The surface this antibody Fv covered was mostly loop, edged by strands and a short helix, on an archaeal cupin domain-containing protein. We worked from modeled structures, so every effect on binding was an estimate, untested by experiment.

The target: MITRAVDTKTVKVTNKITRRMVVCGQKCQIIEFVLEKGAVIPAHRHPHEQIGYVQKGKLKMLIDGQISILTQGDGYWIEPNVEHEVEVLEDSIAIDVFSPPREDFKT

The starting Fv: VH: QVQLKQSGAELMKPGASVKISCKATGYNFRTNYMEWVKQRPGHGLEWIGEIYPLYGTANYNEKFKGKATLTADTSSNTAYMQLSSLTSEDSAVYYCARLMYHEIYGISIHGMDFWGQGTSVTVSS VL: DIQLTQSPASLSASVGETVTITCRASGNIFNSLAWYQQKQGKSPQLLVYNANTLEDGVPSRFSGSGSGTQYSLKINSLQPEDFGNYYCQHGFRLPLTFGGGTKLELK

Structure prediction before any mutation:
Amino acid sequence: MITRAVDTKTVKVTNKITRRMVVCGQKCQIIEFVLEKGAVIPAHRHPHEQIGYVQKGKLKMLIDGQISILTQGDGYWIEPNVEHEVEVLEDSIAIDVFSPPREDFKT
Amino acid sequence: QVQLKQSGAELMKPGASVKISCKATGYNFRTNYMEWVKQRPGHGLEWIGEIYPLYGTANYNEKFKGKATLTADTSSNTAYMQLSSLTSEDSAVYYCARLMYHEIYGISIHGMDFWGQGTSVTVSS
Amino acid sequence: DIQLTQSPASLSASVGETVTITCRASGNIFNSLAWYQQKQGKSPQLLVYNANTLEDGVPSRFSGSGSGTQYSLKINSLQPEDFGNYYCQHGFRLPLTFGGGTKLELK
Repeated sequence: MITRAVDTKTVKVTNKITRRMVVCGQKCQIIEFVLEKGAVIPAHRHPHEQIGYVQKGKLKMLIDGQISILTQGDGYWIEPNVEHEVEVLEDSIAIDVFSPPREDFKT
Repeated sequence: QVQLKQSGAELMKPGASVKISCKATGYNFRTNYMEWVKQRPGHGLEWIGEIYPLYGTANYNEKFKGKATLTADTSSNTAYMQLSSLTSEDSAVYYCARLMYHEIYGISIHGMDFWGQGTSVTVSS
Repeated sequence: DIQLTQSPASLSASVGETVTITCRASGNIFNSLAWYQQKQGKSPQLLVYNANTLEDGVPSRFSGSGSGTQYSLKINSLQPEDFGNYYCQHGFRLPLTFGGGTKLELK
């Protein structure tokens, strides 16, 4: 099954953060996040495993107490229930994969 | 709006099992962690574990593995905790509590913002 | 596991006084700290989260502060309804743990 970008919906999370569900399978889900410089995703956790990478820009990520600066092409792995926080240092695009799919992101 | 209502007090014999219920109203039960906390006189508060109701997946404090079993019924918005092989050390008040949910970001953050009224379990010697 | 050491264990004070309760973590918890008040015979009630953010409906005489491993709850101008037990709790990693509690009594 193919999902065309024009048929997907963009959700405004905040003035500086939007997300778009690119595709959702039975076990995996891809989300595109568009992040303006200065956005902060507060420290949080969820039961979903998360893998992603920076398609564009620069992020400061705190994952399980470890701070890393990520730029284009860099990837990250967030295990279930691991606390993480993101600070957006430059306008960025992050591609995240969740398993299982986030029910709250299907809309 | 948010309310957690727990089942009533239990008087139990050693070696028995007990199942405590926690019925949630006023929020999305399925996609919010439910925490369980033990309070004995003189021992403060101890975290037992948590459950994510949609998946039925639980995380336990190692101290309570084998003692506590957490389940959830999303059709009735009710979380359960079963305590097995009861001893006098299990005599306590048990609380369910919701992990705080930040609606703007759609994320769970630390802190337990709504608590049940507590369930007293007394194990006779 | 991260342990929280709360002090003092008990504290006597008069109405109108200012008191401070401390909570020391055995490792950095990155401001993932909450404070609770528990009155006799009642469930705990959240006062502060993220170390310094007041929960809605909590009087402004309560304030949280700290970072790293050292945190405090301050109560300015104590009122009769402030006497009871206070607990800190971290949410940085599983297992979640509580401090040992502080009993605040009328002098």

We numbered each chain sequentially, and binder residues carry the label VH or VL. At the start, VH gathered around the target loop from Pro42 to His48, with VH Glu50 paired to target Arg45. VL lay alongside, against target Leu62, Asp64, Gly65 and Glu83.

Introducing VH Y33F, VH L54N and VL F30Q lowered the predicted affinity. VH Tyr33 had rested on target His46 and Pro47 and hydrogen-bonded to Asn81, which phenylalanine cannot do. The other substitutions put amides where hydrophobic side chains had met target Glu103, Leu62 and Gly65. The complex could not be modeled reliably, so the cause remained open.

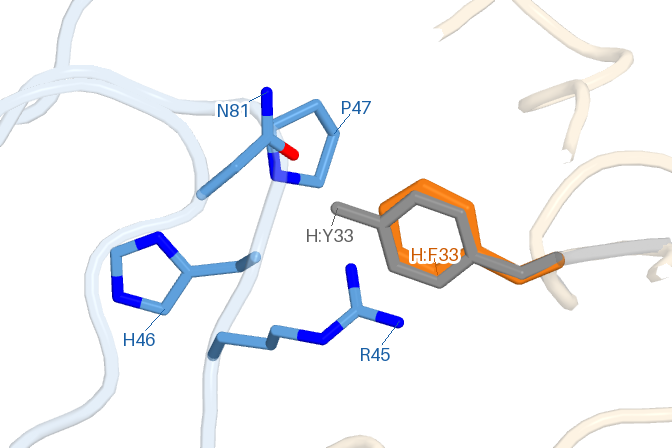
VH Y33F near target Arg45, His46, Pro47 and Asn81, with the old side chain gray, the new one orange and target residues blue. In every panel, a dashed line is a polar contact in that particular model; the discussion ignores those that don't recur across predictions.

Swapped into the parent, meaning the best design so far, VH S108T and VL F92Y severely impaired modeled binding. VH Ser108 had made a backbone-to-backbone hydrogen bond with target Arg45, and VL Phe92 had lain against target Asp64 and Gly65. Both replacements were slightly larger, so crowding was conceivable, but no dependable structure emerged to explain the loss.

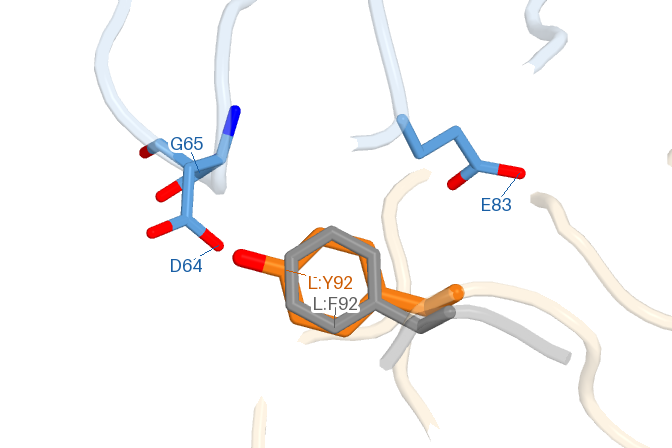
VL F92Y beside target Asp64, Gly65 and Glu83.

The next design carried VH Y105F and VL S32R, and the computed outcome was an improvement. Without its hydroxyl, the VH ring kept target Thr14 and Pro42 and added Val13, a plausible fit for a largely nonpolar patch. VL Ser32 had hydrogen-bonded to target Glu83, whereas the long, positive arginine formed salt bridges with Glu83 and Glu85. Either could have helped, and both went into the new parent.

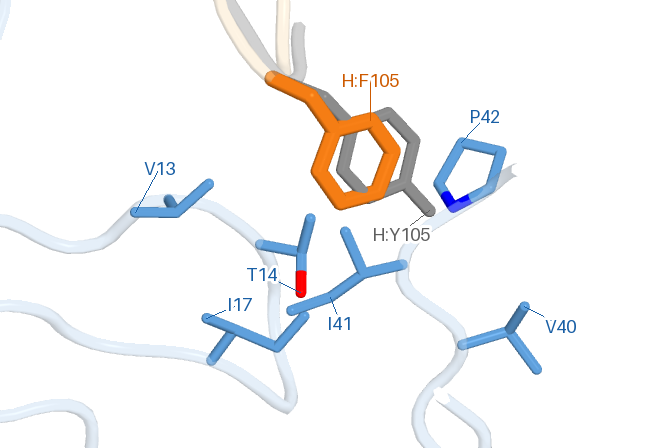
VH Y105F among target Val13, Thr14, Ile17 and Pro42.

The variant with VH H102D, VH F105Y and VL R32S was predicted to keep roughly the parent's affinity. The reversions gave up target Val13 and the salt bridges to Glu83 and Glu85, while VH 102 made no lasting contact as either residue. A new salt bridge from VH Glu35 to target Arg45 may have compensated, but the tie cautioned against overreading the earlier gain. The parent stayed.

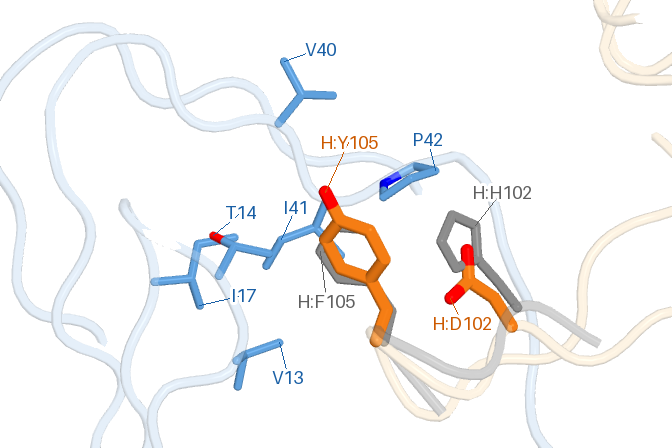
VH F105Y and VH H102D, with target Val13, Thr14 and Pro42.

The predicted effect of VH S108V and VL F30V was negative. Valine at VH 108 lost the backbone hydrogen bond to target Arg45, while valine at VL 30 only grazed Gly65, where the ring had rested. Threonine and valine both branch near the backbone, so perhaps VH 108 had little room for that shape.

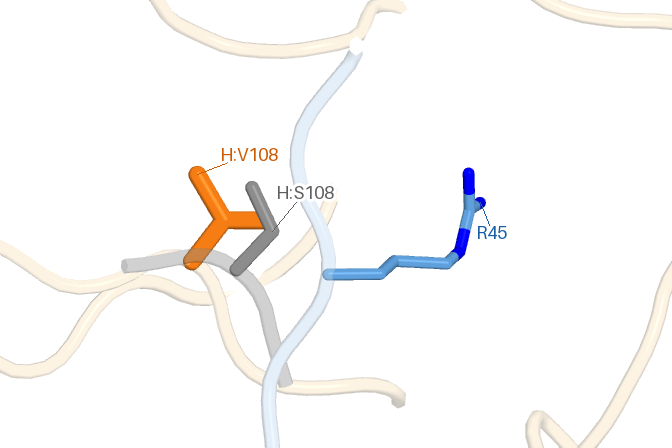
VH S108V next to target Arg45.

Introducing VH Y33K and VH F105Y sharply lowered the computed affinity. Lysine gave up the tyrosine's contacts with target His46, Pro47 and Asn81 and brought a positive charge near Arg45, whose salt bridge to VH Glu50 disappeared. VH Tyr105 again missed target Val13, but it had been tolerated earlier, which made the lysine the likelier cause.

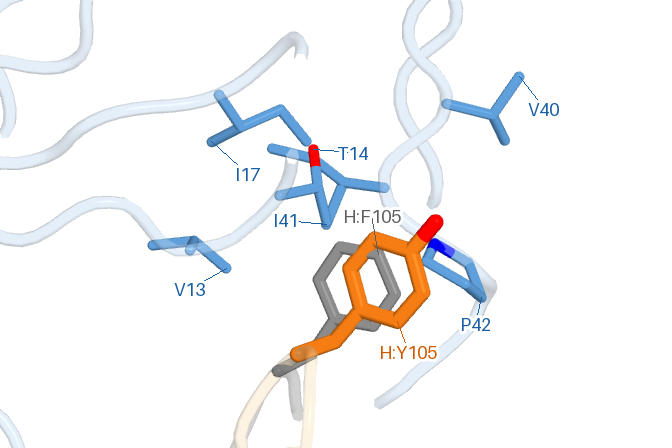
VH F105Y facing target Val13, Thr14 and Pro42.

Swapped into the parent, VH H102N, VH G106P and VH I107L boosted predicted binding. Proline kept glycine's backbone hydrogen bond to target Arg102 and added contact with Asp104 and Phe105 in the target's helix; its ring may also have steadied the binder's loop. Leucine covered target Pro42 and His44 as isoleucine had, and the asparagine made no persistent contact. Nearby, VH Tyr101 gained a hydrogen bond to target Asp104. Proline offered the clearest explanation, though it was not isolated, and all three were carried forward.

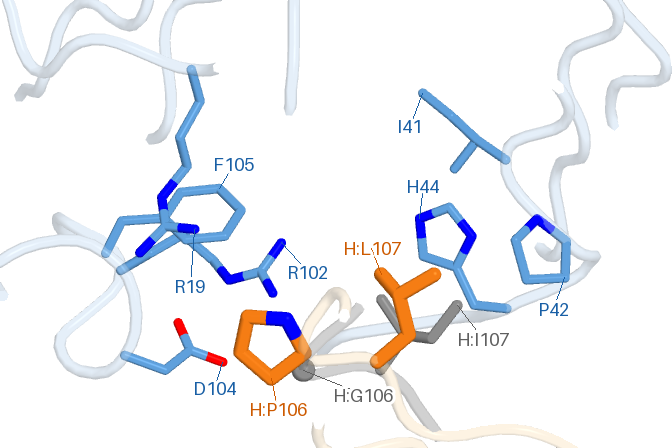
VH I107L and VH G106P, with target Pro42, His44, Arg102, Asp104 and Phe105.

Then came VH Y101H and VL R32Y, and the modeled outcome was a decline. The shorter histidine lost the hydrogen bond to target Asp104. Tyrosine at VL 32 touched target Ala43, Glu83 and Glu85 and hydrogen-bonded to Glu85, but a neutral ring could not replace the salt bridges. Either loss might have mattered.

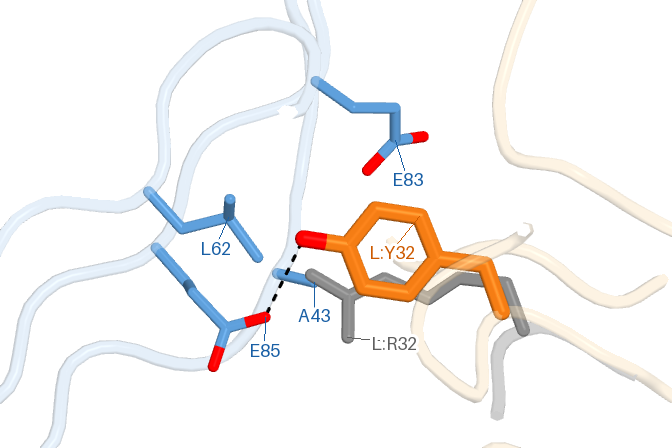
VL R32Y near target Ala43, Glu83 and Glu85.

The variant with VH Y33D, VH P106D and VL F30R was expected to lose much of its affinity. Charges replaced rings that had met target His46 and Pro47, Asp104 and Phe105, and Leu62 and Gly65, respectively. No trustworthy arrangement was found, but burying charges is costly, and VH Asp106 might have been repelled by target Asp104.

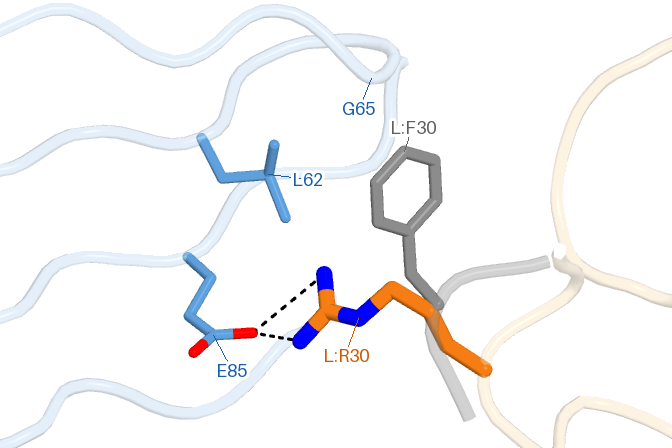
VL F30R near target Leu62, Gly65 and Glu85.

The computed effect of VH E50K and VH I104V was strongly negative. VH Glu50 had paired with target Arg45, and lysine reversed that charge, while valine shortened the side chain resting on target Val13. The binder could not be placed with confidence, though repulsion seemed the more plausible explanation.

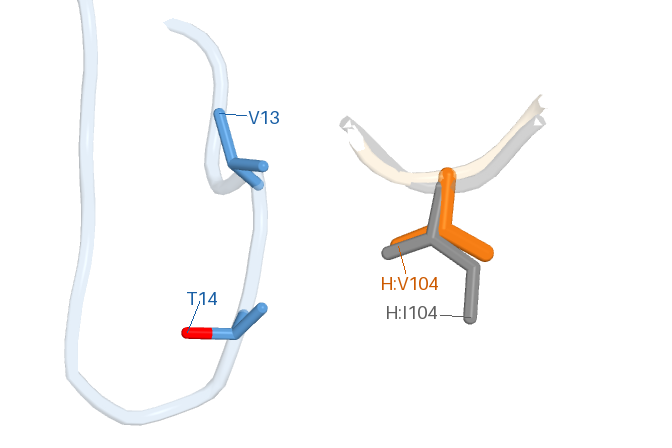
VH I104V beside target Val13 and Thr14.

Introducing VH E50Q, VH Y52T and VH I109T greatly lowered the predicted affinity. Glutamine removed the charge facing target Arg45, and threonine at VH 52 removed a ring from target Pro47; VH Ile109 had only skimmed the target. The geometry was again uncertain, but both replacements of VH Glu50 were consistent with a need for an acid there.

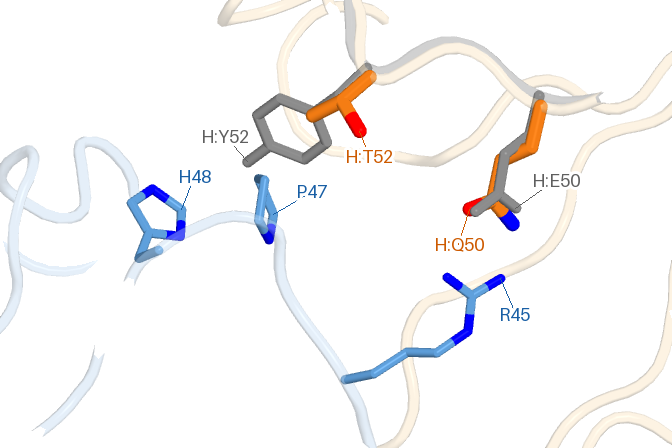
VH Y52T and VH E50Q laid onto the parent's pose, with target Arg45, Pro47 and His48.

Swapped into the parent, VH N59I, VH I104M and VL F92R impaired modeled binding. Locally, things looked attractive: isoleucine settled against target Asn81, methionine added Thr14 to Val13, and arginine formed a salt bridge and hydrogen bond with Asp64. However, VL 92 left target Gly65, VL Arg93 lost its hydrogen bond to the Asp64 backbone, and VH Leu107 left Pro42. The neighboring arginines may have competed for the same partner.

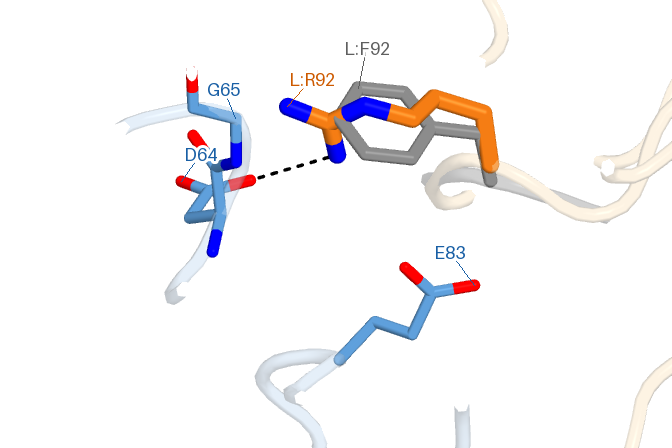
VL F92R beside target Asp64, Gly65 and Glu83.

Another design combined VH N59S and VL G91R, and the predicted outcome was a decline. VH 59 remained at the fringe of target Asn81, but the new arginine put positive charge close to target Arg45. VH contacts with target Val13, Glu103 and Asp104 vanished too, suggesting that repulsion or bulk had shifted the binder.

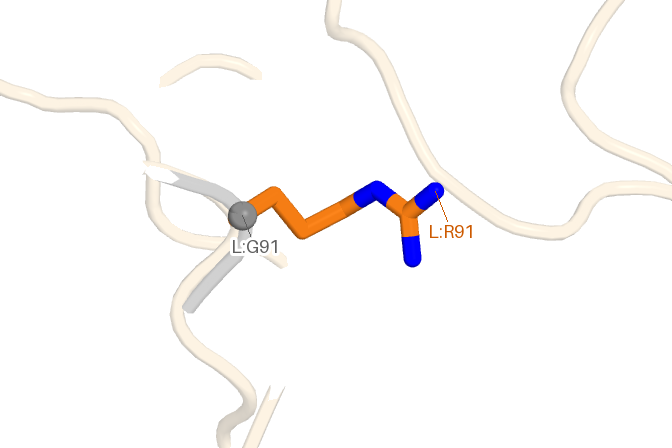
VL G91R, with no target residue close enough to be drawn.

The variant with VH Y52F, VH I109Y and VL F30Y was computed to lose a great deal of affinity. VH Phe52 still met target Pro47, and VL Tyr30 traded target Leu62 for a hydrogen bond to the Gly65 backbone. VH Tyr109 hardly engaged the target, yet its neighbor VH Ser108 lost the backbone bond to Arg45, and contacts with target Val13 and Asp104 went as well. The bulky ring may have distorted that binder loop.

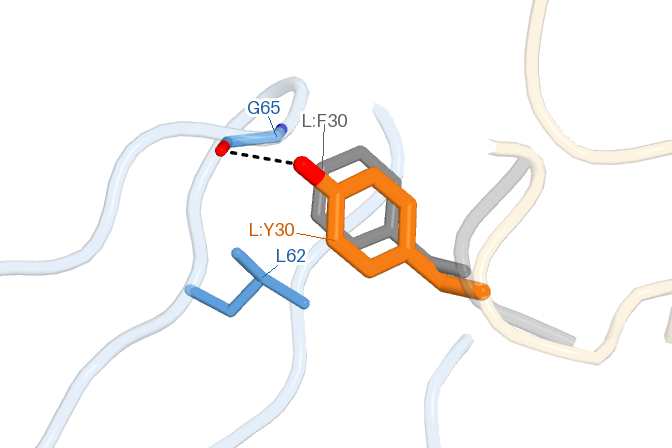
VL F30Y next to target Leu62 and Gly65.

The modeled effect of VH R30T, VH Y52F and VH F105L was negative. VH 30 had no stable contact before or after, and VH 52 stayed on target Pro47. Leucine at VH 105 held target Pro42 but let go of Val13 and Thr14, and VH Ile104 also left Val13. That patch seemed to need an aromatic ring's breadth.

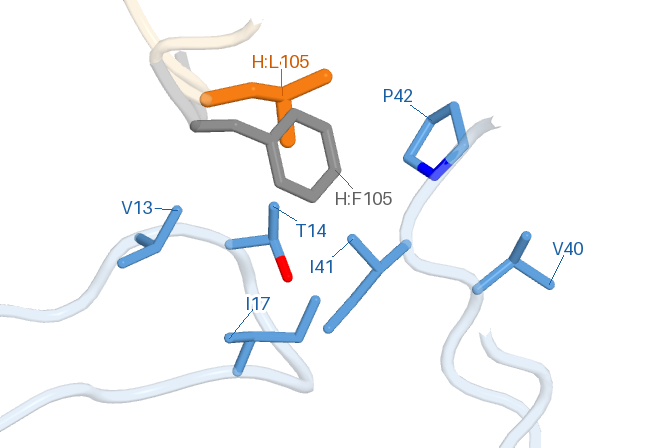
VH F105L among target Val13, Thr14 and Pro42.

Introducing VH Y52F and VH L99P lowered the expected affinity. VH Leu99 had only brushed target Arg45, but proline there may have reshaped the loop, since VH Tyr101 and VH Pro106 lost their hydrogen bonds to target Asp104 and Arg102. VH Phe52 again kept target Pro47. Still, every design containing it had fallen behind, so the missing hydroxyl could also have mattered.

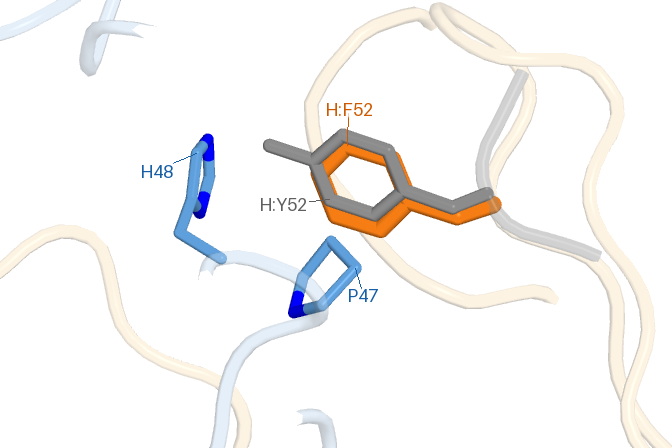
VH Y52F against target Pro47 and His48.

Swapped into the parent, VH I104Y, VH L107S and VL R93K impaired predicted binding. Tyrosine made only glancing contact with target Val13, and the small serine kept His44 but lost Pro42. Lysine preserved the salt bridge to target Asp64 without arginine's hydrogen bond to its backbone. Several modest losses probably added up.

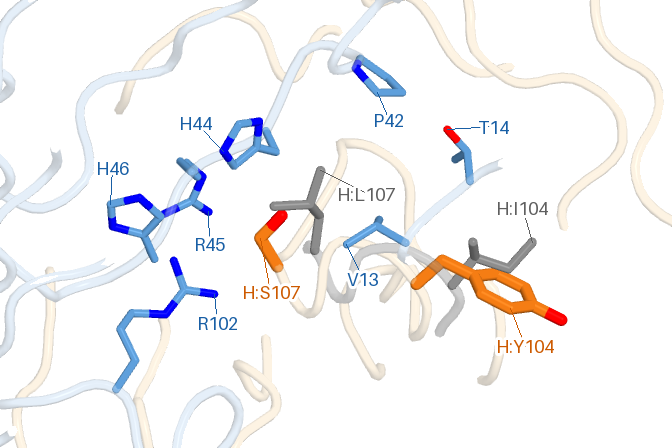
VH L107S and VH I104Y, with target Val13, Thr14, Pro42 and His44.

The best design overall therefore carried VH H102N, Y105F, G106P and I107L, together with VL S32R. It was predicted to bind far better than the starting Fv, with moderate confidence in the modeled interface.

Its sequence: VH: QVQLKQSGAELMKPGASVKISCKATGYNFRTNYMEWVKQRPGHGLEWIGEIYPLYGTANYNEKFKGKATLTADTSSNTAYMQLSSLTSEDSAVYYCARLMYNEIFPLSIHGMDFWGQGTSVTVSS VL: DIQLTQSPASLSASVGETVTITCRASGNIFNRLAWYQQKQGKSPQLLVYNANTLEDGVPSRFSGSGSGTQYSLKINSLQPEDFGNYYCQHGFRLPLTFGGGTKLELK

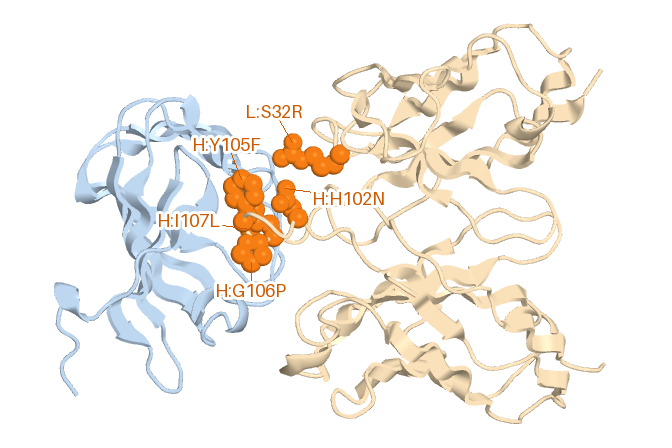
The final complex, with the target pale blue, the binder pale orange and side chains that differ from the start as orange spheres.

So what did this target want? With the caveat that substitutions always came in groups, the predictions favored an acid at VH 50 facing target Arg45, tyrosines at VH 33, 52 and 55 around Pro47, and serine at VH 108, bonded to the Arg45 backbone. They favored hydrophobic side chains at VH 104, 105 and 107 over target Val13, Thr14, Pro42 and His44, with an aromatic ring at VH 105. Against the target's helix, they preferred proline at VH 106 and tyrosine at VH 101.

On VL, they favored phenylalanines at 30 and 92 around target Gly65, arginine at 93 for Asp64 and, less certainly, arginine at 32 for Glu83 and Glu85. They disfavored positive charge near target Arg45, charged replacements for the interface rings, and branching, bulk or proline at VH 108, 109 and 99, respectively, where a substitution could disturb the contacts of the surrounding loop.